Biochemist: The target is the Rep endonuclease domain of Para-Rep C3, from Milk vetch dwarf C3 alphasatellite: TVQSTCWVFTLNFKGEIPILPFNERVQYACWQHERVGHDHLQGFIQMKAQQSLGQMKAIIPGAHFEKMRALNSDQAKAYAMKEDTRIEGPWEYGKY

The starting antibody Fv, with VH and VL each numbered sequentially, is: VH: QVQLQESGPGLVKPSQTLSLTCSFSGFSLTSEAIDIGWIRQPSGKGLEWLAYINGKDDKYYNPSLKSRLTISKDTSKNQVSLKITSVTAADTAVYFCARAQPNLFAYWGQGTLVTVSS VL: DIQMTQSTSSLSASVGDRVTITCRASQRIGHNVAWYQQKPGKAVKLLIYYASNRKSGVPSRFSGSGSGTDYTLTISSLQQEDFATYFCQQTLTLPTTFGQGTKLEIK

A model of the two together, with the target as the first chain:
Amino acid sequence: TVQSTCWVFTLNFKGEIPILPFNERVQYACWQHERVGHDHLQGFIQMKAQQSLGQMKAIIPGAHFEKMRALNSDQAKAYAMKEDTRIEGPWEYGKY
Amino acid sequence: QVQLQESGPGLVKPSQTLSLTCSFSGFSLTSEAIDIGWIRQPSGKGLEWLAYINGKDDKYYNPSLKSRLTISKDTSKNQVSLKITSVTAADTAVYFCARAQPNLFAYWGQGTLVTVSS
Amino acid sequence: DIQMTQSTSSLSASVGDRVTITCRASQRIGHNVAWYQQKPGKAVKLLIYYASNRKSGVPSRFSGSGSGTDYTLTISSLQQEDFATYFCQQTLTLPTTFGQGTKLEIK
């Protein structure tokens, strides 16, 4: 199975913007509200240890994840925080 | 659209069991992994977390109430209940239910006053 | 258990003022702090979570900051509707605990 510490995620939602329930296993996360056809959260998440896709889906149920290599984390973070597509946010958890 | 409403007895005599019900709309216990918690506030005092129940029916209680608490949910009625046994005047408070995520309470009811008096 | 202390129980201010409300944790809690607004007869509102994230729909004049054990909620230009009681909460461990509250009143 694919494992990584770094992931980009997309979470579709309707109505109220979800609050993501992170804990001490998360090193860092940032996310924001975007709308391209549908409302979604676009985010980057960095875990303290390697995680499988199934483990990531347990952390943010319903989200689509793309694995990122650690050396690309600056680019993934910048992408998740792009101001030109932001409707609201960004929100952050932890320390990069 | 998320709304919660507490329902309780208003007045309870000492040593009896206090029963509270939280009803809600805008979300469903059957289709979502939702945590619901109870918090109380004695008059002029701070907030005290009592219990919560998660989407998997795991139950968590404030140890300061020494197992006097029972939390349960009825998914068919879209309701969560809290019971407090052996009440005293110290249990007089406004009781709130709230939707948790899981230690963050994003949506609260307006509260229901329960007075413990002879 | 982690205690949260709001040393100021009441604070007087005028519309337009910059107001800072403080909260201290009895041990390090990182960014695991939330702030709530309570008005009589209304549901309690979550304002800030993870120390500095503003909940959607909360006006931009509200901000949170802090690390370690010391945290603040700041209202940059107080409005009439901001007169309320404000609570901090540690969200790190159970039992989750709240400060005693700071009541913000009209000067």
């Amino acid at each position: 199975t694919v494992q990584s510490t770094c992931w980009v995620f997309t979470l579709n939602f309707k109505g109220e913007i979800p609050i993501l329930p992170f804990n001490e296993r998360v090193q860092y996360a940032c996310w924001q509200h975007e709308r391209v056809g549908h409302d979604h959260l676009q985010g980057f998440i960095q875990m303290k240890a390697q995680q499988s896709l199934g483990q990531m889906k347990a952390i943010i149920p319903g989200a689509h994840f793309e694995k990122m290599r650690a050396l690309n984390s600056d680019q993934a973070k910048a992408y998740a925080m792009k101001e030109d597509t932001r409707i609201e946010g960004p929100w952050e958890y932890g320390k990069y | 659209q998320v709304q919660l409403q507490e329902s309780g007895p208003g007045l309870v005599k000492p040593s009896q069991t206090l029963s509270l019900t939280c009803s809600f709309s805008g979300f469903s216990l059957t289709s979502e992994a939702i945590d619901i918690g109870w918090i109380r506030q004695p008059s002029g005092k701070g907030l005290e977390w009592l219990a919560y129940i998660n989407g998997k029916d795991d139950k968590y209680y404030n140890p300061s109430l020494k197992s006097r608490l029972t939390i349960s949910k009825d998914t068919s009625k879209n309701q969560v209940s809290l019971k407090i046994t052996s009440v005293t005047a110290a249990d007089t408070a406004v009781y709130f239910c709230a939707r948790a995520q899981p230690n963050l309470f994003a949506y609260w009811g307006q509260g229901t006053l329960v007075t413990v008096s002879s | 258990d982690i205690q949260m202390t709001q040393s100021t129980s009441s604070l007087s201010a005028s519309v337009g003022d910059r107001v800072t409300i403080t909260c201290r944790a009895s041990q390090r809690i990182g960014h695991n702090v939330a702030w709530y607004q309570q008005k009589p007869g209304k549901a309690v509102k979550l304002l800030i979570y993870y120390a500095s994230n503003r909940k959607s729909g909360v006006p931009s004049r509200f901000s949170g900051s802090g690390s370690g054990t010391d945290y603040t909620l700041t209202i940059s230009s107080l409005q009439q509707e901001d007169f309320a009681t404000y609570f901090c909460q540690q969200t790190l461990t159970l039992p989750t605990t709240f400060g005693q509250g700071t009541k913000l009143e009209i000067k």

Structural biologist: All structures and binding effects here are predicted by computation, and none is measured.

Biochemist: What happens with VH P102R and VL Y50L/K55L/S56F?

Structural biologist: The predicted effect is strongly negative. In the starting design, VL Tyr50 hydrogen-bonds to the backbone of target Leu20 and Phe22 and lies against Phe22, Trp31 and Tyr93. VL Lys55 rests on target Ile19, VL Ser56 touches Ile17 and hydrogen-bonds to Glu88, and VH Pro102 grazes Pro21. The variant has no reliable pose, and no single substitution can be blamed.

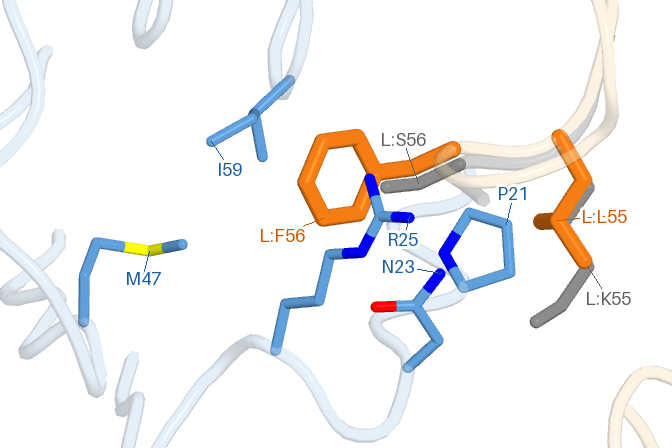
VL K55L/S56F near target Pro21, Asn23 and Arg25, with the old binder overlaid on the new pose, old side chains gray, new ones orange and target residues blue. In every panel, a dashed line is a polar contact in that particular model; the description keeps to bonds found in a majority of the models.

Biochemist: And VH A106F with VL Y50I/N53H/S56E?

Structural biologist: It is far inferior by the score. Besides VL Tyr50, it replaces VL Asn53, which contacts target Trp91 and Glu92 and hydrogen-bonds to the Glu92 backbone. VL Glu56 might also repel target Glu88, but the placement is too uncertain to tell.

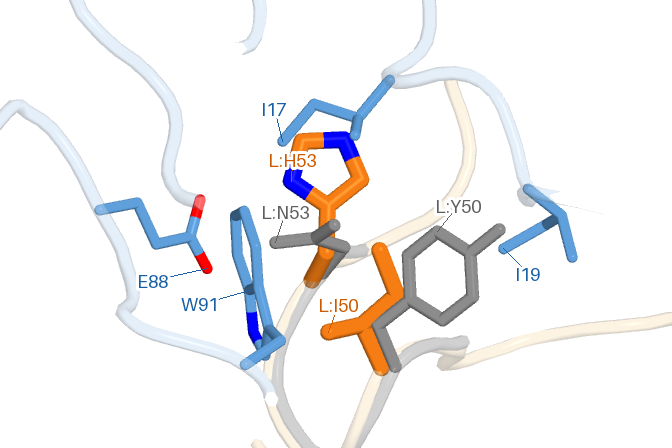
VL Y50I/N53H with target Ile17, Ile19, Glu88 and Trp91, the old binder overlaid on the new pose.

Biochemist: What about VH A106F alone?

Structural biologist: The predicted effect is probably negative. Alanine only brushes target Ile19, whereas phenylalanine packs against it, and other contacts appear, including VH Gln101 with target Pro21. These gains do not explain the result.

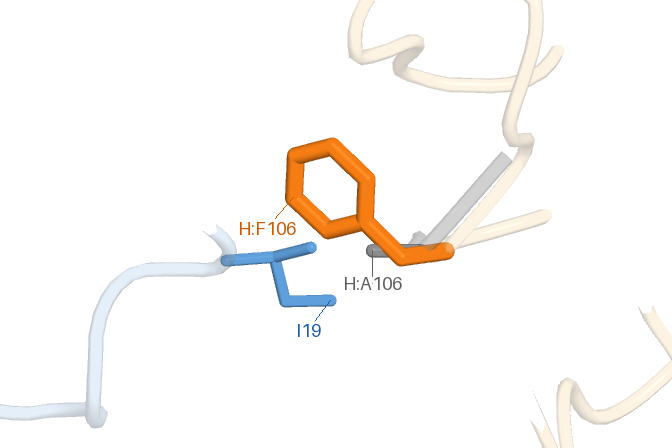
VH A106F beside target Ile19.

Biochemist: How does VH Y107N with VL S56K fare?

Structural biologist: The pair is predicted to impair binding. VH Asn107 keeps the hydrogen bond to target Glu16 but lacks the tyrosine's packing. VL Lys56 forms a salt bridge with target Glu88 but leaves Ile17, and the backbone hydrogen bond from VL Arg54 to target Trp91 disappears. Those losses may outweigh the new charge pairs, which also include VH Arg99 with target Glu16.

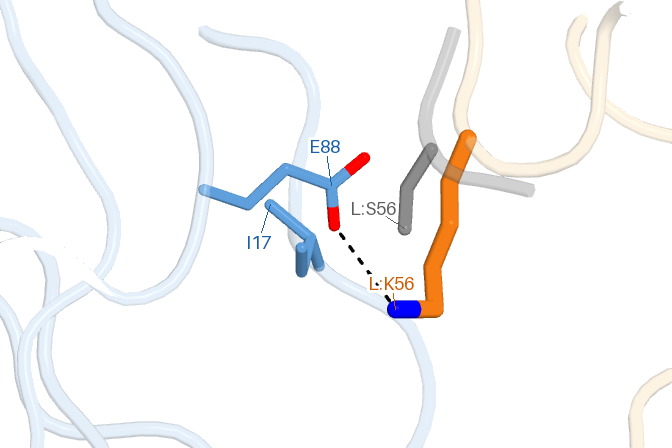
VL S56K with target Ile17 and Glu88.

Biochemist: What does VH Q101F/P102F do?

Structural biologist: It is predicted to improve binding and becomes the best design so far. VH Gln101 only skims target Ile19 and Pro21, while Phe101 settles against Ile19. VH Phe102, like the proline, makes only light contact, now with target Phe22 as well as Pro21. Covering this hydrophobic loop plausibly helps, though the credit cannot be divided.

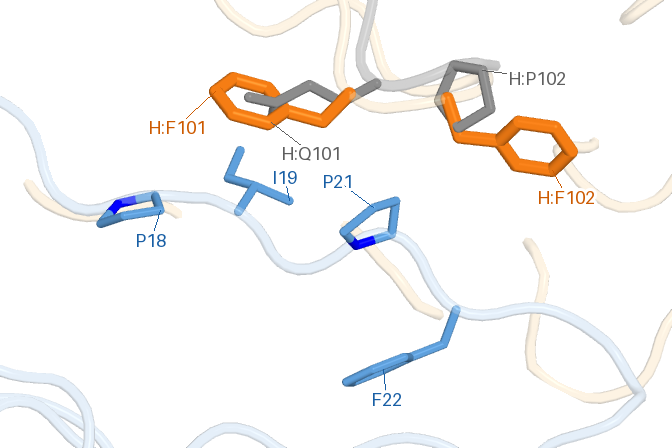
VH Q101F/P102F with target Pro18, Ile19, Pro21 and Phe22.

Biochemist: From there, what about VH F101Q with VL H31V/R54L/K55M?

Structural biologist: By the score, it is far inferior. It replaces VH Phe101 and VL Lys55, both partners of target Ile19, along with VL His31 near target Gly94 and VL Arg54 at Trp91. Without a dependable pose, the cause stays open.

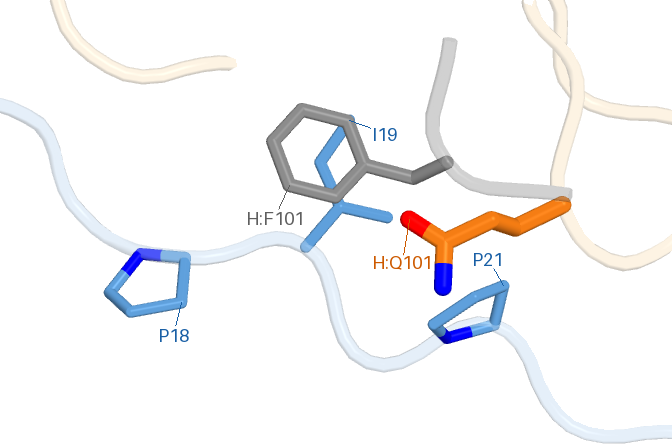
VH F101Q with target Pro18, Ile19 and Pro21.

Biochemist: And VL S56Y by itself?

Structural biologist: Its predicted effect is negative. Tyrosine lies against target Ile17 and Glu88 but loses serine's hydrogen bond to Glu88. A hydroxyl on a short side chain seems better placed for that carboxylate than one at the end of a ring.

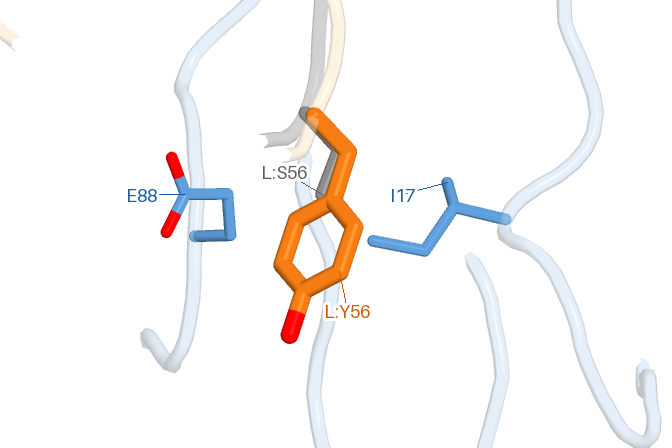
VL S56Y with target Ile17 and Glu88.

Biochemist: What comes of VL N53V?

Structural biologist: This substitution is predicted to impair binding. Valine contacts target Trp31 and Tyr93 instead of Trp91 and Glu92, and its side chain cannot hydrogen-bond to the Glu92 backbone. The bonds from VL Arg54 to target Trp91 and VL Ser56 to Glu88 also go. Despite new contacts, such as VL His31 with target Tyr93, asparagine appears better at aligning CDR-L2 with this strand.

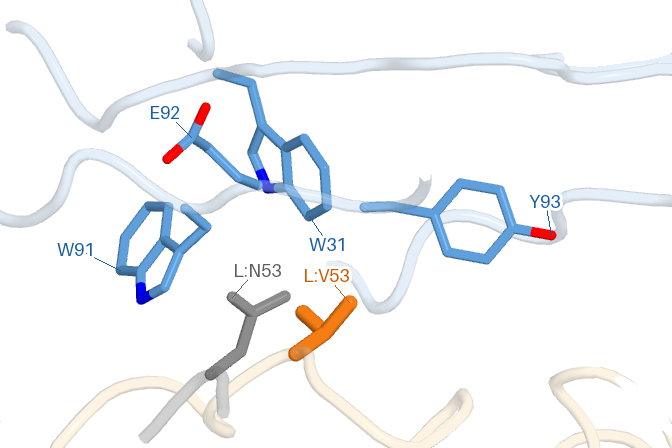
VL N53V with target Trp31, Trp91, Glu92 and Tyr93.

Biochemist: How about VH I34Q/F102K with VL V33L/R54L?

Structural biologist: That variant is inferior by the score. VH Lys102 rests on target Pro21, and VL Leu54 preserves the backbone bond to target Trp91, so the contacts offer little explanation. VH position 34 and VL position 33 have no stable target contact before or after, though changing them might disturb the antibody's own packing.

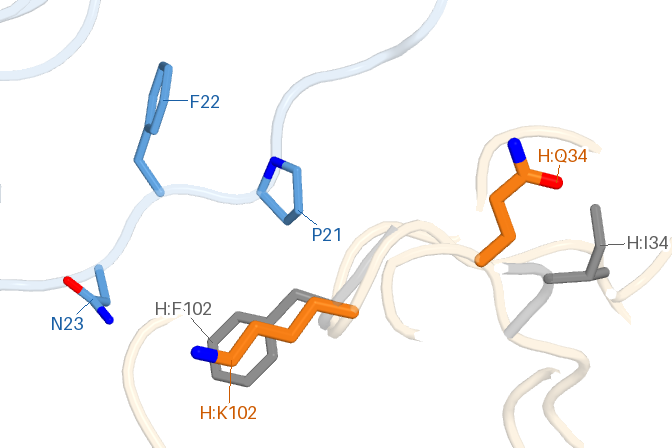
VH I34Q/F102K with target Pro21, Phe22 and Asn23.

Biochemist: And VL Y50F/S56Y?

Structural biologist: The predicted effect is strongly negative, and no trustworthy pose emerges. VL S56Y alone costs less, which points to added harm from Y50F. Phenylalanine keeps the ring but lacks the hydroxyl, suggesting that the hydrogen bonds to the backbone of target Leu20 and Phe22 matter.

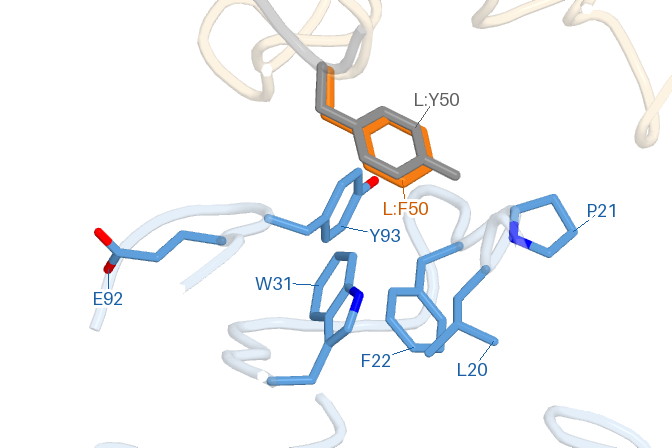
VL Y50F with target Leu20, Phe22, Trp31 and Tyr93.

Biochemist: What does VL H31V do alone?

Structural biologist: It is slightly superior by the score and is carried forward. Histidine hardly reaches target Gly94, whereas valine sits against Tyr93. A small nonpolar side chain may suit that aromatic ring.

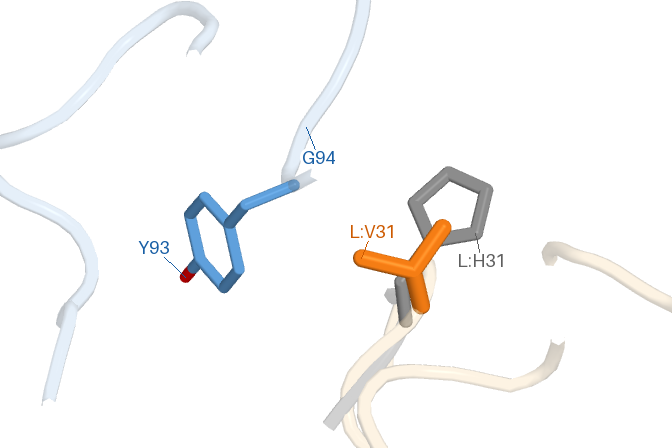
VL H31V with target Tyr93 and Gly94.

Biochemist: And next door, VL N32D?

Structural biologist: The predicted effect is about neutral, so asparagine stays. Both residues hydrogen-bond to target Tyr93, and aspartate's added packing there brings no evident benefit.

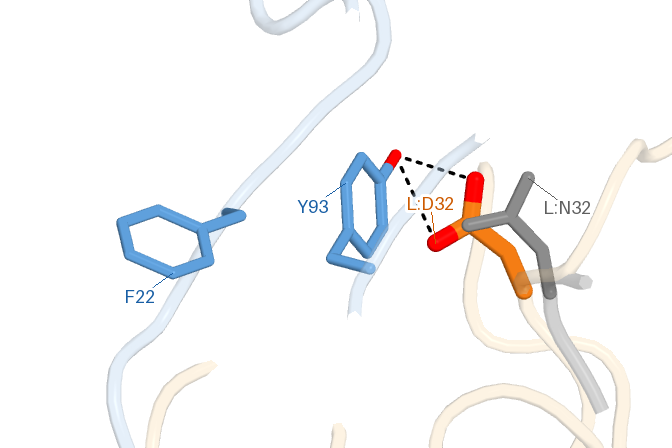
VL N32D with target Phe22 and Tyr93.

Biochemist: What about VH F101V/F102G/A106D with VL R54L?

Structural biologist: It is predicted to impair binding severely. In the best design so far, VH Phe101 and, more faintly, Ala106 touch target Ile19, while VH Phe102 skims Pro21, Phe22 and Asn23. Losing the rings and adding a charge could spoil this largely nonpolar fit, but the new pose is too uncertain to confirm that.

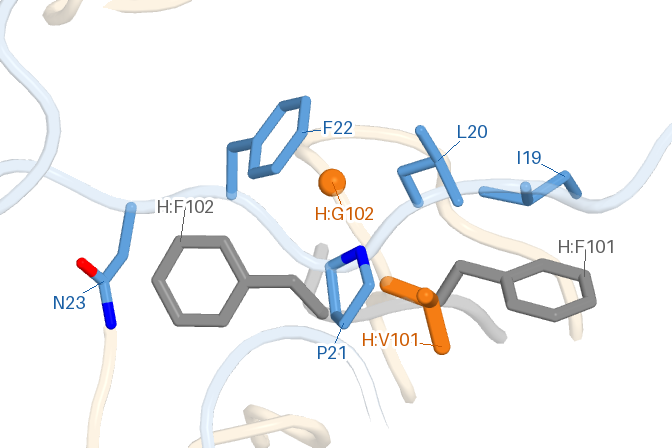
VH F101V/F102G with target Ile19 through Asn23.

Biochemist: And VH A106D on its own?

Structural biologist: Its predicted effect is negative. Aspartate contacts target Ile19 but comes close to Glu16, so repulsion is a likely cause, even though VH Arg99 gains a salt bridge there. VH Phe101 shifts from target Ile19 to Pro21, and hydrogen bonds are lost from VL Asn32 to target Tyr93 and VL Tyr50 to Leu20.

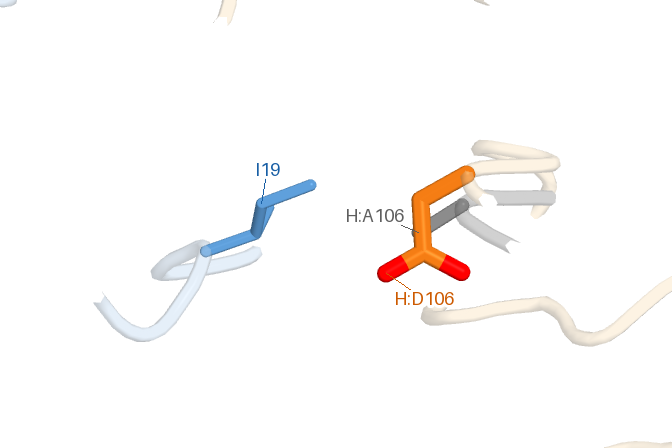
VH A106D beside target Ile19.

Biochemist: How does VH F101V with VL S52K/R54L/T93K fare?

Structural biologist: The predicted effect is positive, and these substitutions are kept. VL Ser52 has no stable target contact, but Lys52 lies against target Glu92 and forms a salt bridge. VH Val101 contacts target Pro21 as well as Ile19, and VH Phe102 now packs against Phe22. VL Leu54 retains the backbone bond to target Trp91, while VL Lys93, like the threonine, makes no lasting contact. The charge pair and closer packing are plausible reasons, but neither is isolated.

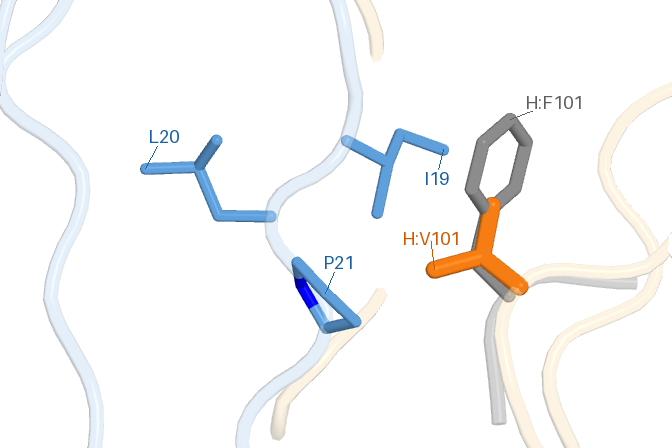
VH F101V with target Ile19, Leu20 and Pro21.

Biochemist: Which design is best overall?

Structural biologist: The one carrying VH Q101V/P102F and VL H31V/S52K/R54L/T93K. It is far superior to the start by the score and has a confidently predicted interface: VH: QVQLQESGPGLVKPSQTLSLTCSFSGFSLTSEAIDIGWIRQPSGKGLEWLAYINGKDDKYYNPSLKSRLTISKDTSKNQVSLKITSVTAADTAVYFCARAVFNLFAYWGQGTLVTVSS VL: DIQMTQSTSSLSASVGDRVTITCRASQRIGVNVAWYQQKPGKAVKLLIYYAKNLKSGVPSRFSGSGSGTDYTLTISSLQQEDFATYFCQQTLKLPTTFGQGTKLEIK

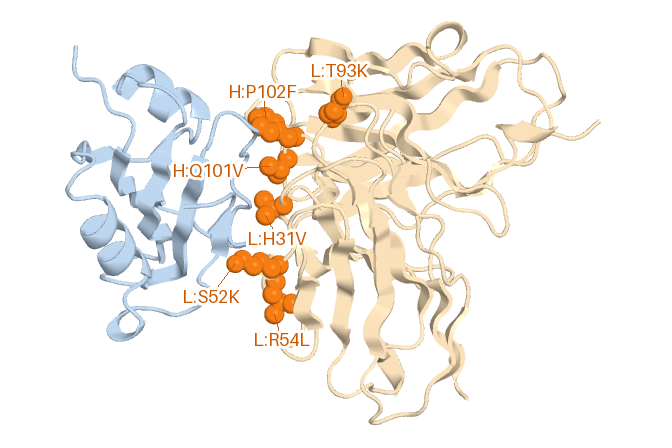
The whole final complex, with the target pale blue, the binder pale orange and side chains that differ from the start as orange spheres.

Biochemist: So what does this target want from a binder?

Structural biologist: The predictions favor a CDR-L2 that hydrogen-bonds to the target: VL Tyr50 to the Leu20 and Phe22 backbone, Asn53 to the Glu92 backbone, and Ser56 to Glu88. VL position 54 reaches target Trp91 through a backbone bond with either arginine or leucine, and VL Lys52 complements target Glu92.

Around these, they favor nonpolar cover: VH Val101 and Phe102 over the target loop from Ile19 to Asn23, VL Tyr49 on Ile19, and VL Val31 on Tyr93. VL Asn32 and VH Tyr107 add hydrogen bonds and packing at target Tyr93 and Glu16, respectively.

They disfavor valine at VL 53, tyrosine at VL 56, and an acid or probably a bulky ring at VH 106. Above all, they argue against replacing VL Tyr50, since every variant lacking it is far inferior by the score, although each also carries other changes.